Scientist: The target is a DUF3892 domain-containing protein from a Betaproteobacteria bacterium, possibly just one domain of it: MRISCVNTQWVGGIEEISGVGGTERDGSPWTSPVGAVIAAIQDGRPYFVLTPVQALLVSVYVDAAGRKRLKAGFDEDDARLLRLARCA

The starting design is a 92-residue minibinder: GLSEEELEDFITDFITFIANIYVKENGADIEDVLKKLIKILKKKKVRKKFKKIVEENPDLSKKEIFKEFFRWLKKNGLFESLFDDDDFDDDN

Predicted complex (target, then binder):
Amino acid sequence: MRISCVNTQWVGGIEEISGVGGTERDGSPWTSPVGAVIAAIQDGRPYFVLTPVQALLVSVYVDAAGRKRLKAGFDEDDARLLRLARCA
Amino acid sequence: GLSEEELEDFITDFITFIANIYVKENGADIEDVLKKLIKILKKKKVRKKFKKIVEENPDLSKKEIFKEFFRWLKKNGLFESLFDDDDFDDDN
Repeated sequence: MRISCVNTQWVGGIEEISGVGGTERDGSPWTSPVGAVIAAIQDGRPYFVLTPVQALLVSVYVDAAGRKRLKAGFDEDDARLLRLARCA
Repeated sequence: GLSEEELEDFITDFITFIANIYVKENGADIEDVLKKLIKILKKKKVRKKFKKIVEENPDLSKKEIFKEFFRWLKKNGLFESLFDDDDFDDDN
């Protein structure tokens, strides 16, 4: 699944990813809650983002509070994903 | 030793590295290549070998480790659907 957009929510003044989305090959938009994406990644379904130079596999990491979150490629956190466009 | 979290990071890096090289050289669909590599790297035998290569070669670079692991995968016939005999013959 190619991710090209994110949904966010504000939790205690911090913007957090609540979902991701993109466009299927037939042009159909899709979105998925972040929890469903984490479960799917852990079941082996590939999620990735495209940069001008390469594809970056999206993976699950655990933050300092013990919560599962998404990151792209070699990143240490979700900062790259937060820079994506918001899902329409 | 190598924690499970560190192993997952190495595996993710390996998959990303190999997939981009394969797509660049063969023009394949990136999602299909990622699916196949993830499936291969979920196998317990494969994960154990990757962990062993990393742990036994602390003085090798990440790229050298990936090259050794790729050679092992090829020798064991685990890349038959993705990689032909000449897909990593590129010491240029």

Where do they meet?

Colleague: Binder helix 1 lies along the target's Q54, A55, L57 and F74, while helix 2 covers its G44, P46 and F48. Binder D9 and D29 form salt bridges with target K71 and R25. All the structures and binding effects here are computed, so they are plausible estimates and not measurements.

Scientist: What does E5Y do, early in helix 1?

Colleague: It is predicted to be neutral. The glutamate only grazes target V62, and tyrosine only grazes Y61. Binder L34 picks up target P46, without apparent benefit. The starting design remains the parent, the best so far on which each mutant is built.

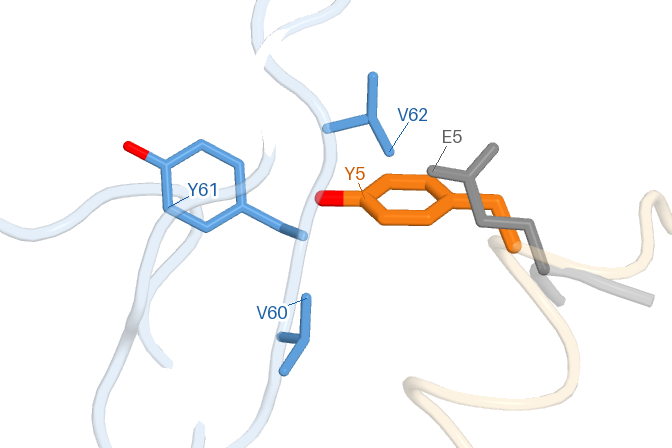
E5Y beside target V60, Y61 and V62, with the old side chain gray, the new one orange and target residues blue. Throughout, dashed lines are the polar contacts of just the one model drawn; the description keeps to bonds found in a majority of the models.

Scientist: And D13V, further along that helix?

Colleague: The prediction is again neutral, so the parent stays. Aspartate and valine both rest against target F74, suggesting that this contact does not need a charge.

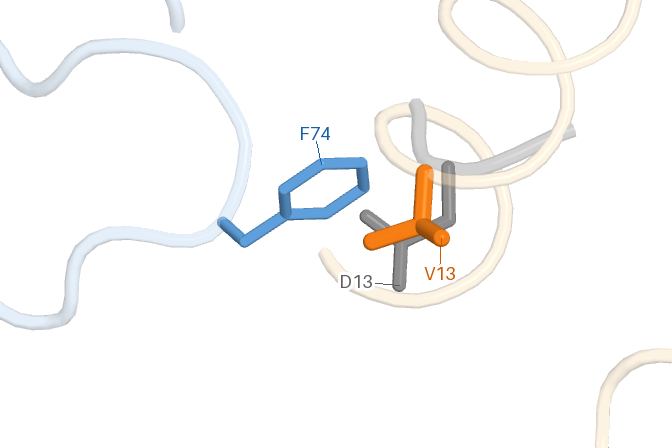
D13V with target F74.

Scientist: What about K42R in helix 2?

Colleague: That is predicted to be beneficial, and it becomes the parent. Lysine hydrogen-bonds to the backbone of target D43. Arginine bonds to the backbone of target Q42 instead and also lies against G44. Its broad, flat tip may suit the main chain exposed around a glycine.

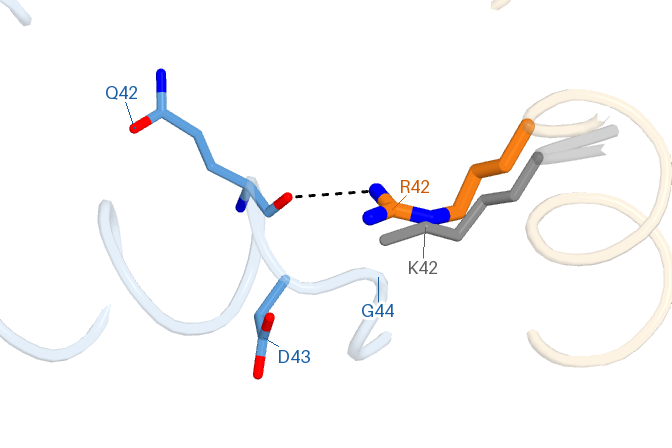
K42R with target Q42, D43 and G44.

Scientist: How does E31I fare, in the same helix?

Colleague: It is predicted to be strongly deleterious and is dropped. The glutamate hydrogen-bonds to the backbone of target M1 while leaning on F48. The mutant has no reliable docked structure, but isoleucine's side chain cannot hydrogen-bond, so the likely cost is a lost polar anchor.

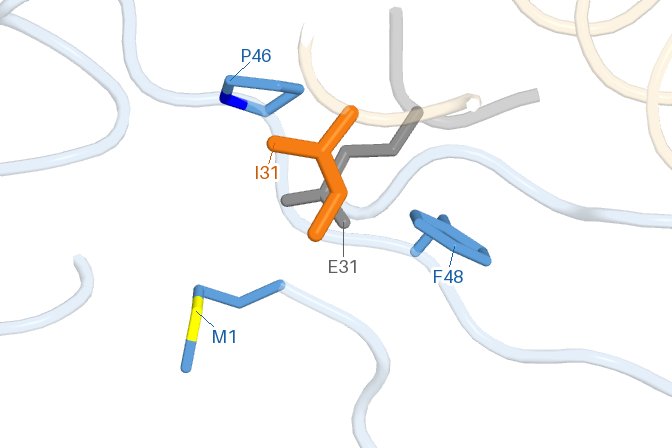
E31I with target M1, P46 and F48.

Scientist: And K35R, one turn along?

Colleague: This edit is predicted to be beneficial and joins the parent. Both side chains lie against target P46. Arginine might cover the proline ring better, though the contacts show no difference that explains the gain.

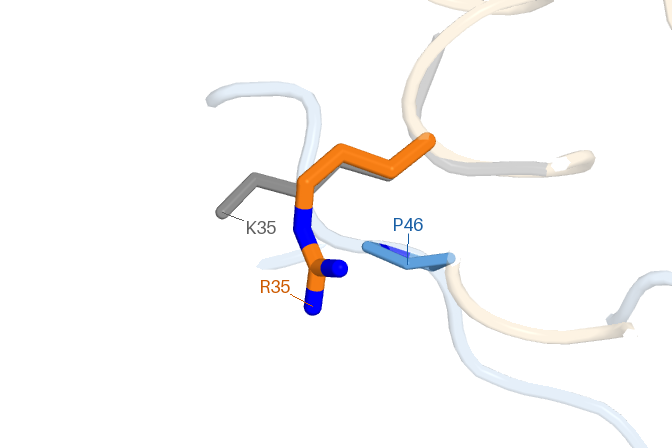
K35R with target P46.

Scientist: Back in helix 1, what happens with N20T?

Colleague: The predicted effect is severely deleterious, so the parent keeps N20. Asparagine nestles against target Q54 and A55 and hydrogen-bonds to the A55 backbone. With threonine, the binder cannot be placed with confidence. Although polar, it is shorter and branches early, so it may not reach that backbone.

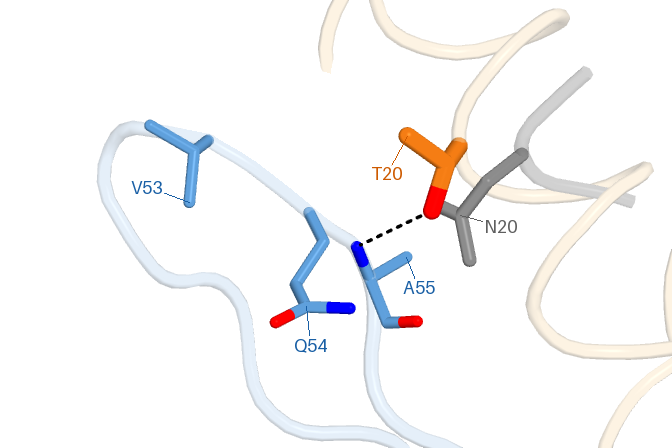
N20T with target V53, Q54 and A55.

Scientist: Suppose E5D, N20Q and R42H come together?

Colleague: The combination is predicted to be strongly deleterious and is discarded. No dependable pose emerges. Binder E5 merely brushes target V62, but glutamine lengthens the side chain that bonds to target A55, and histidine shortens the one that reaches Q42 and G44. Either could matter, and this mutant cannot apportion the blame.

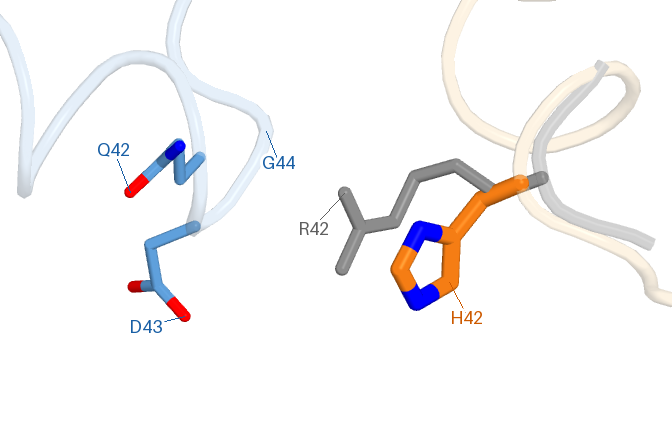
R42H near target Q42, D43 and G44, with the mutant laid onto the parent's pose.

Scientist: What about L34F, in the middle of helix 2?

Colleague: It is predicted to be beneficial, giving a new parent. Leucine touches target F48 and L57; phenylalanine keeps both and reaches A55 too. Binder I38 also gains contact with L57. The larger ring probably fills this hydrophobic patch more completely.

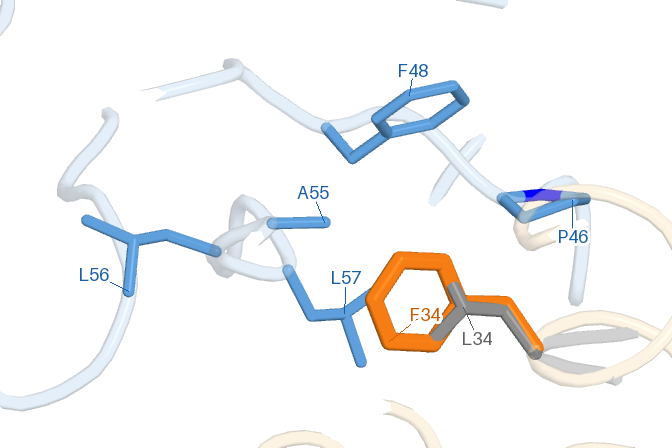
L34F with target P46, F48, A55, L56 and L57.

Scientist: And D9N with F69Q and D86E?

Colleague: Together they are predicted to be beneficial, and all three carry forward. In helix 1, D9N trades the salt bridge with target K71 for a glancing touch. Binder positions 69, in helix 4, and 86, in a loop, have no lasting target contact before or after. The contacts leave the gain unexplained, and no single edit can be credited, but the salt bridge appears dispensable in this combination.

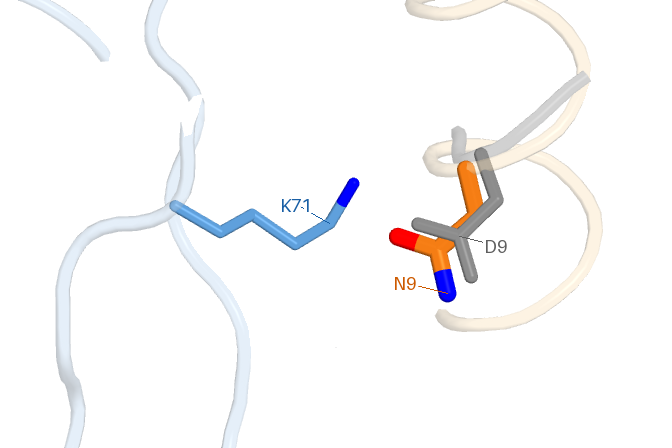
D9N with target K71.

Scientist: What does T16E do in helix 1?

Colleague: It is predicted to be deleterious, so threonine stays. Both residues touch target L56 and F74 and hydrogen-bond to the L57 backbone, but binder I38 loses its contact with L57. A longer, charged side chain may sit poorly among these hydrophobic residues and disturb nearby packing.

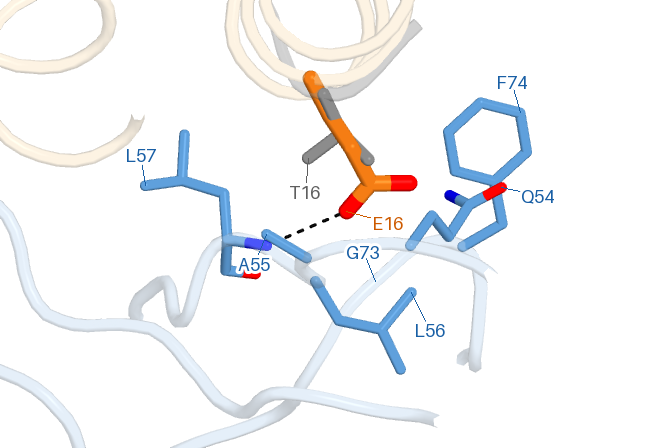
T16E with target Q54, A55, L56, L57, G73 and F74.

Scientist: How about E5A?

Colleague: Neutral is the prediction, and the parent is unchanged. Glutamate skims target Y61 and V62, whereas alanine makes no persistent contact. Since tyrosine is also tolerated, this peripheral position seems to contribute little.

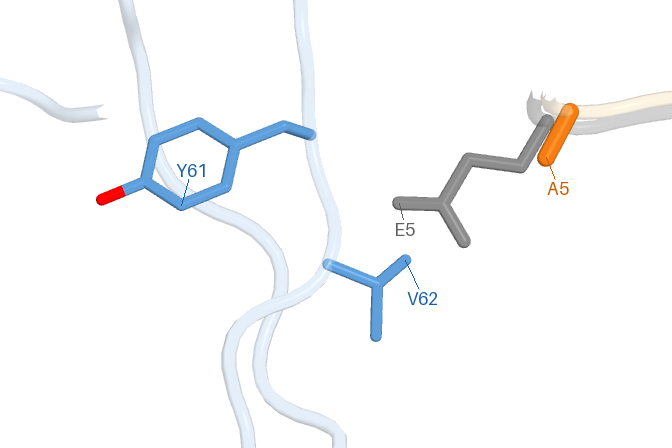
E5A with target Y61 and V62.

Scientist: And D13Q?

Colleague: It too is predicted to be neutral and is not kept. Glutamine lies against target F74, as aspartate and valine do. Binder N9 gains a hydrogen bond to target K71, a reminder that an extra bond need not improve a design.

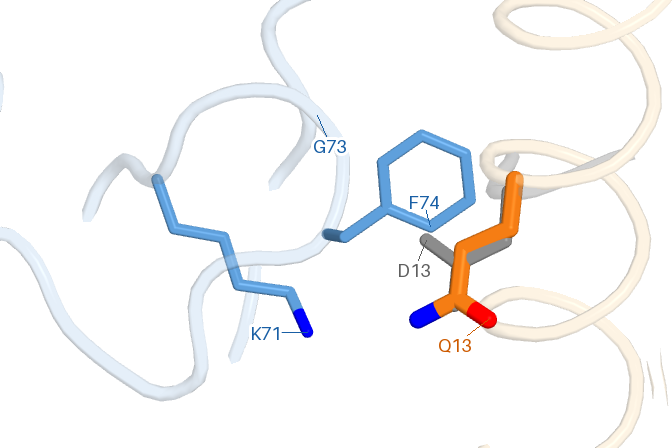
D13Q with target K71, G73 and F74.

Scientist: What of K74E, in the binder's helix 4?

Colleague: The charge reversal is predicted to be neutral, leaving the parent as it is. Neither side chain engages the target consistently, which probably explains the indifference.

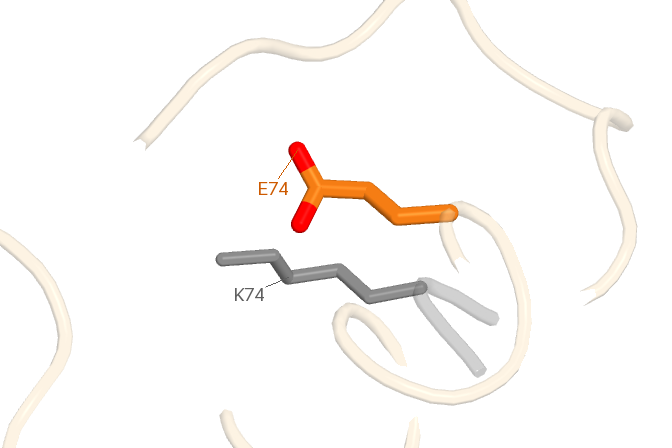
K74E, with no target residue close enough to draw.

Scientist: What if N20F, D29Q and R35K are combined?

Colleague: That mutant is predicted to be highly deleterious and is set aside. Phenylalanine lies against target V53 and Q54, giving up the hydrogen bond to A55. Glutamine, in the loop before helix 2, replaces the salt bridge to target R25 with a faint contact. Lysine still meets target P46 but undoes an earlier gain, and binder R42 loses target G44. The causes cannot be separated, although the result fits a need for asparagine at position 20.

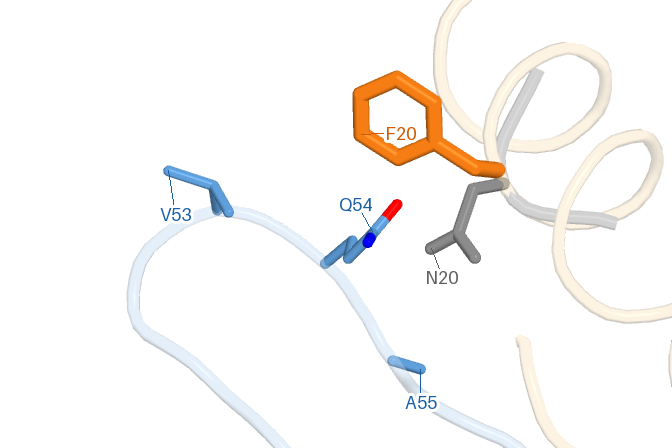
N20F with target V53, Q54 and A55.

Scientist: And N92D, at the binder's C-terminus?

Colleague: The effect is predicted to be neutral, so it is not adopted. Neither asparagine nor aspartate makes a stable contact with the target from this tail.

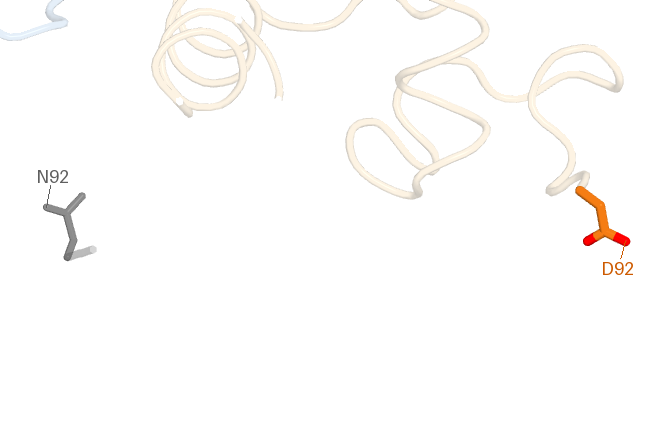
N92D, with the old binder laid onto the new pose and no target residue close enough to draw.

Scientist: What about E31D, F34Y and R42E, all in helix 2?

Colleague: They are predicted to be severely deleterious together, and the parent stands. The mutant has no trustworthy pose, so any explanation is tentative. Aspartate may fall short of the target's M1 backbone, tyrosine brings a hydroxyl to the hydrophobic patch around F48 and L57, and glutamate cannot donate arginine's hydrogen bond to the target's Q42 backbone. Their separate costs are unknown.

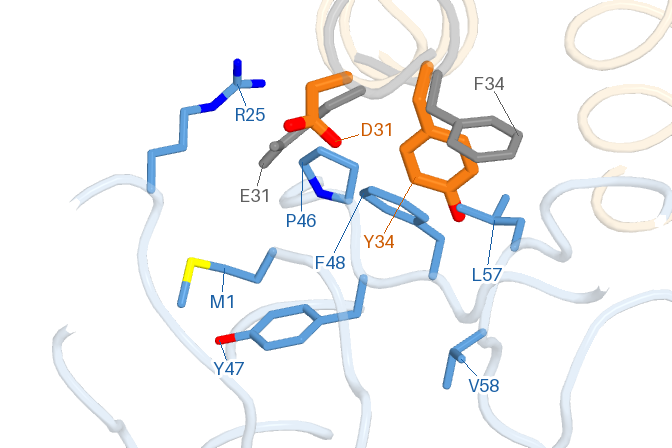
F34Y and E31D near target M1, R25, P46, F48 and L57, with the mutant laid onto the parent's pose.

Scientist: And F83Y, in helix 5?

Colleague: It is predicted to be neutral and is left out. Neither ring holds a contact with the target. Binder E31 gains a salt bridge to target R25, with no evident advantage.

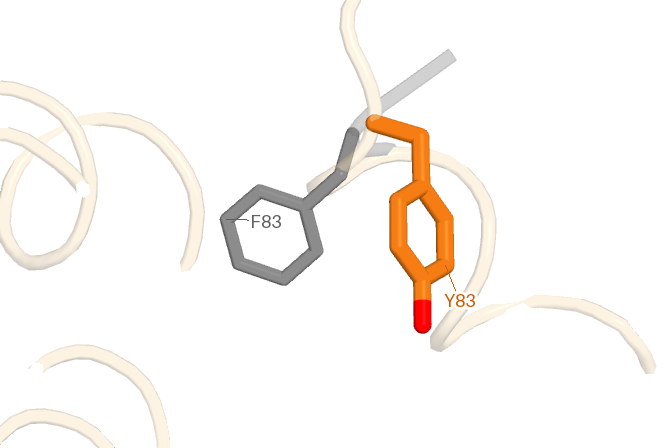
F83Y, with no target residue close enough to draw.

Scientist: Which design comes out best overall?

Colleague: The one carrying D9N, L34F, K35R, K42R, F69Q and D86E. It is predicted to be far better than the start, with a confidently modelled interface. Its sequence is: GLSEEELENFITDFITFIANIYVKENGADIEDVFRKLIKILRKKKVRKKFKKIVEENPDLSKKEIFKEQFRWLKKNGLFESLFDDEDFDDDN

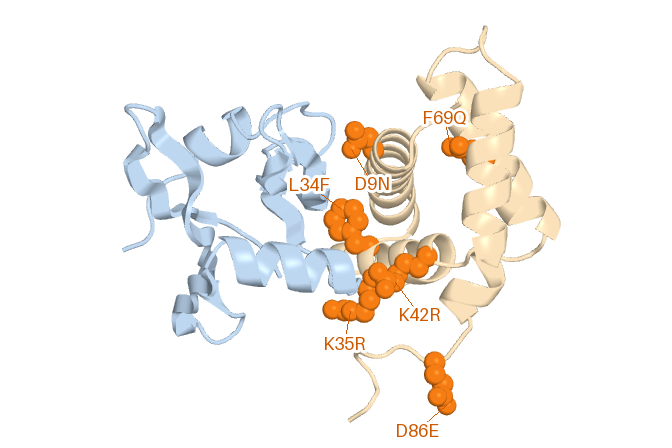
The whole final complex, with the target pale blue, the binder pale orange and the side chains that differ from the start as orange spheres.

Scientist: So what does this target want from a binder?

Colleague: The predictions favor hydrophobic packing framed by well-fitted polar contacts. Binder I15, I30, F34 and I38 cover the patch formed by target F48, A55 and L57, with phenylalanine preferred to leucine at 34. Binder T16, N20 and E31 hydrogen-bond to the target backbone at L57, A55 and M1. Arginine is favored over lysine at 35, against target P46, and at 42, beside target Q42 and G44. Binder T12 on target L57 and S59, and D29 paired with R25, also belong to the interface, though neither is edited alone.

Binder positions 5, 13, 74, 83 and 92 tolerate the single edits tried but gain nothing from them. The predictions argue against glutamate at 16, isoleucine at 31 and replacing N20, since every mutant altered there fares far worse, although only threonine is tried in isolation.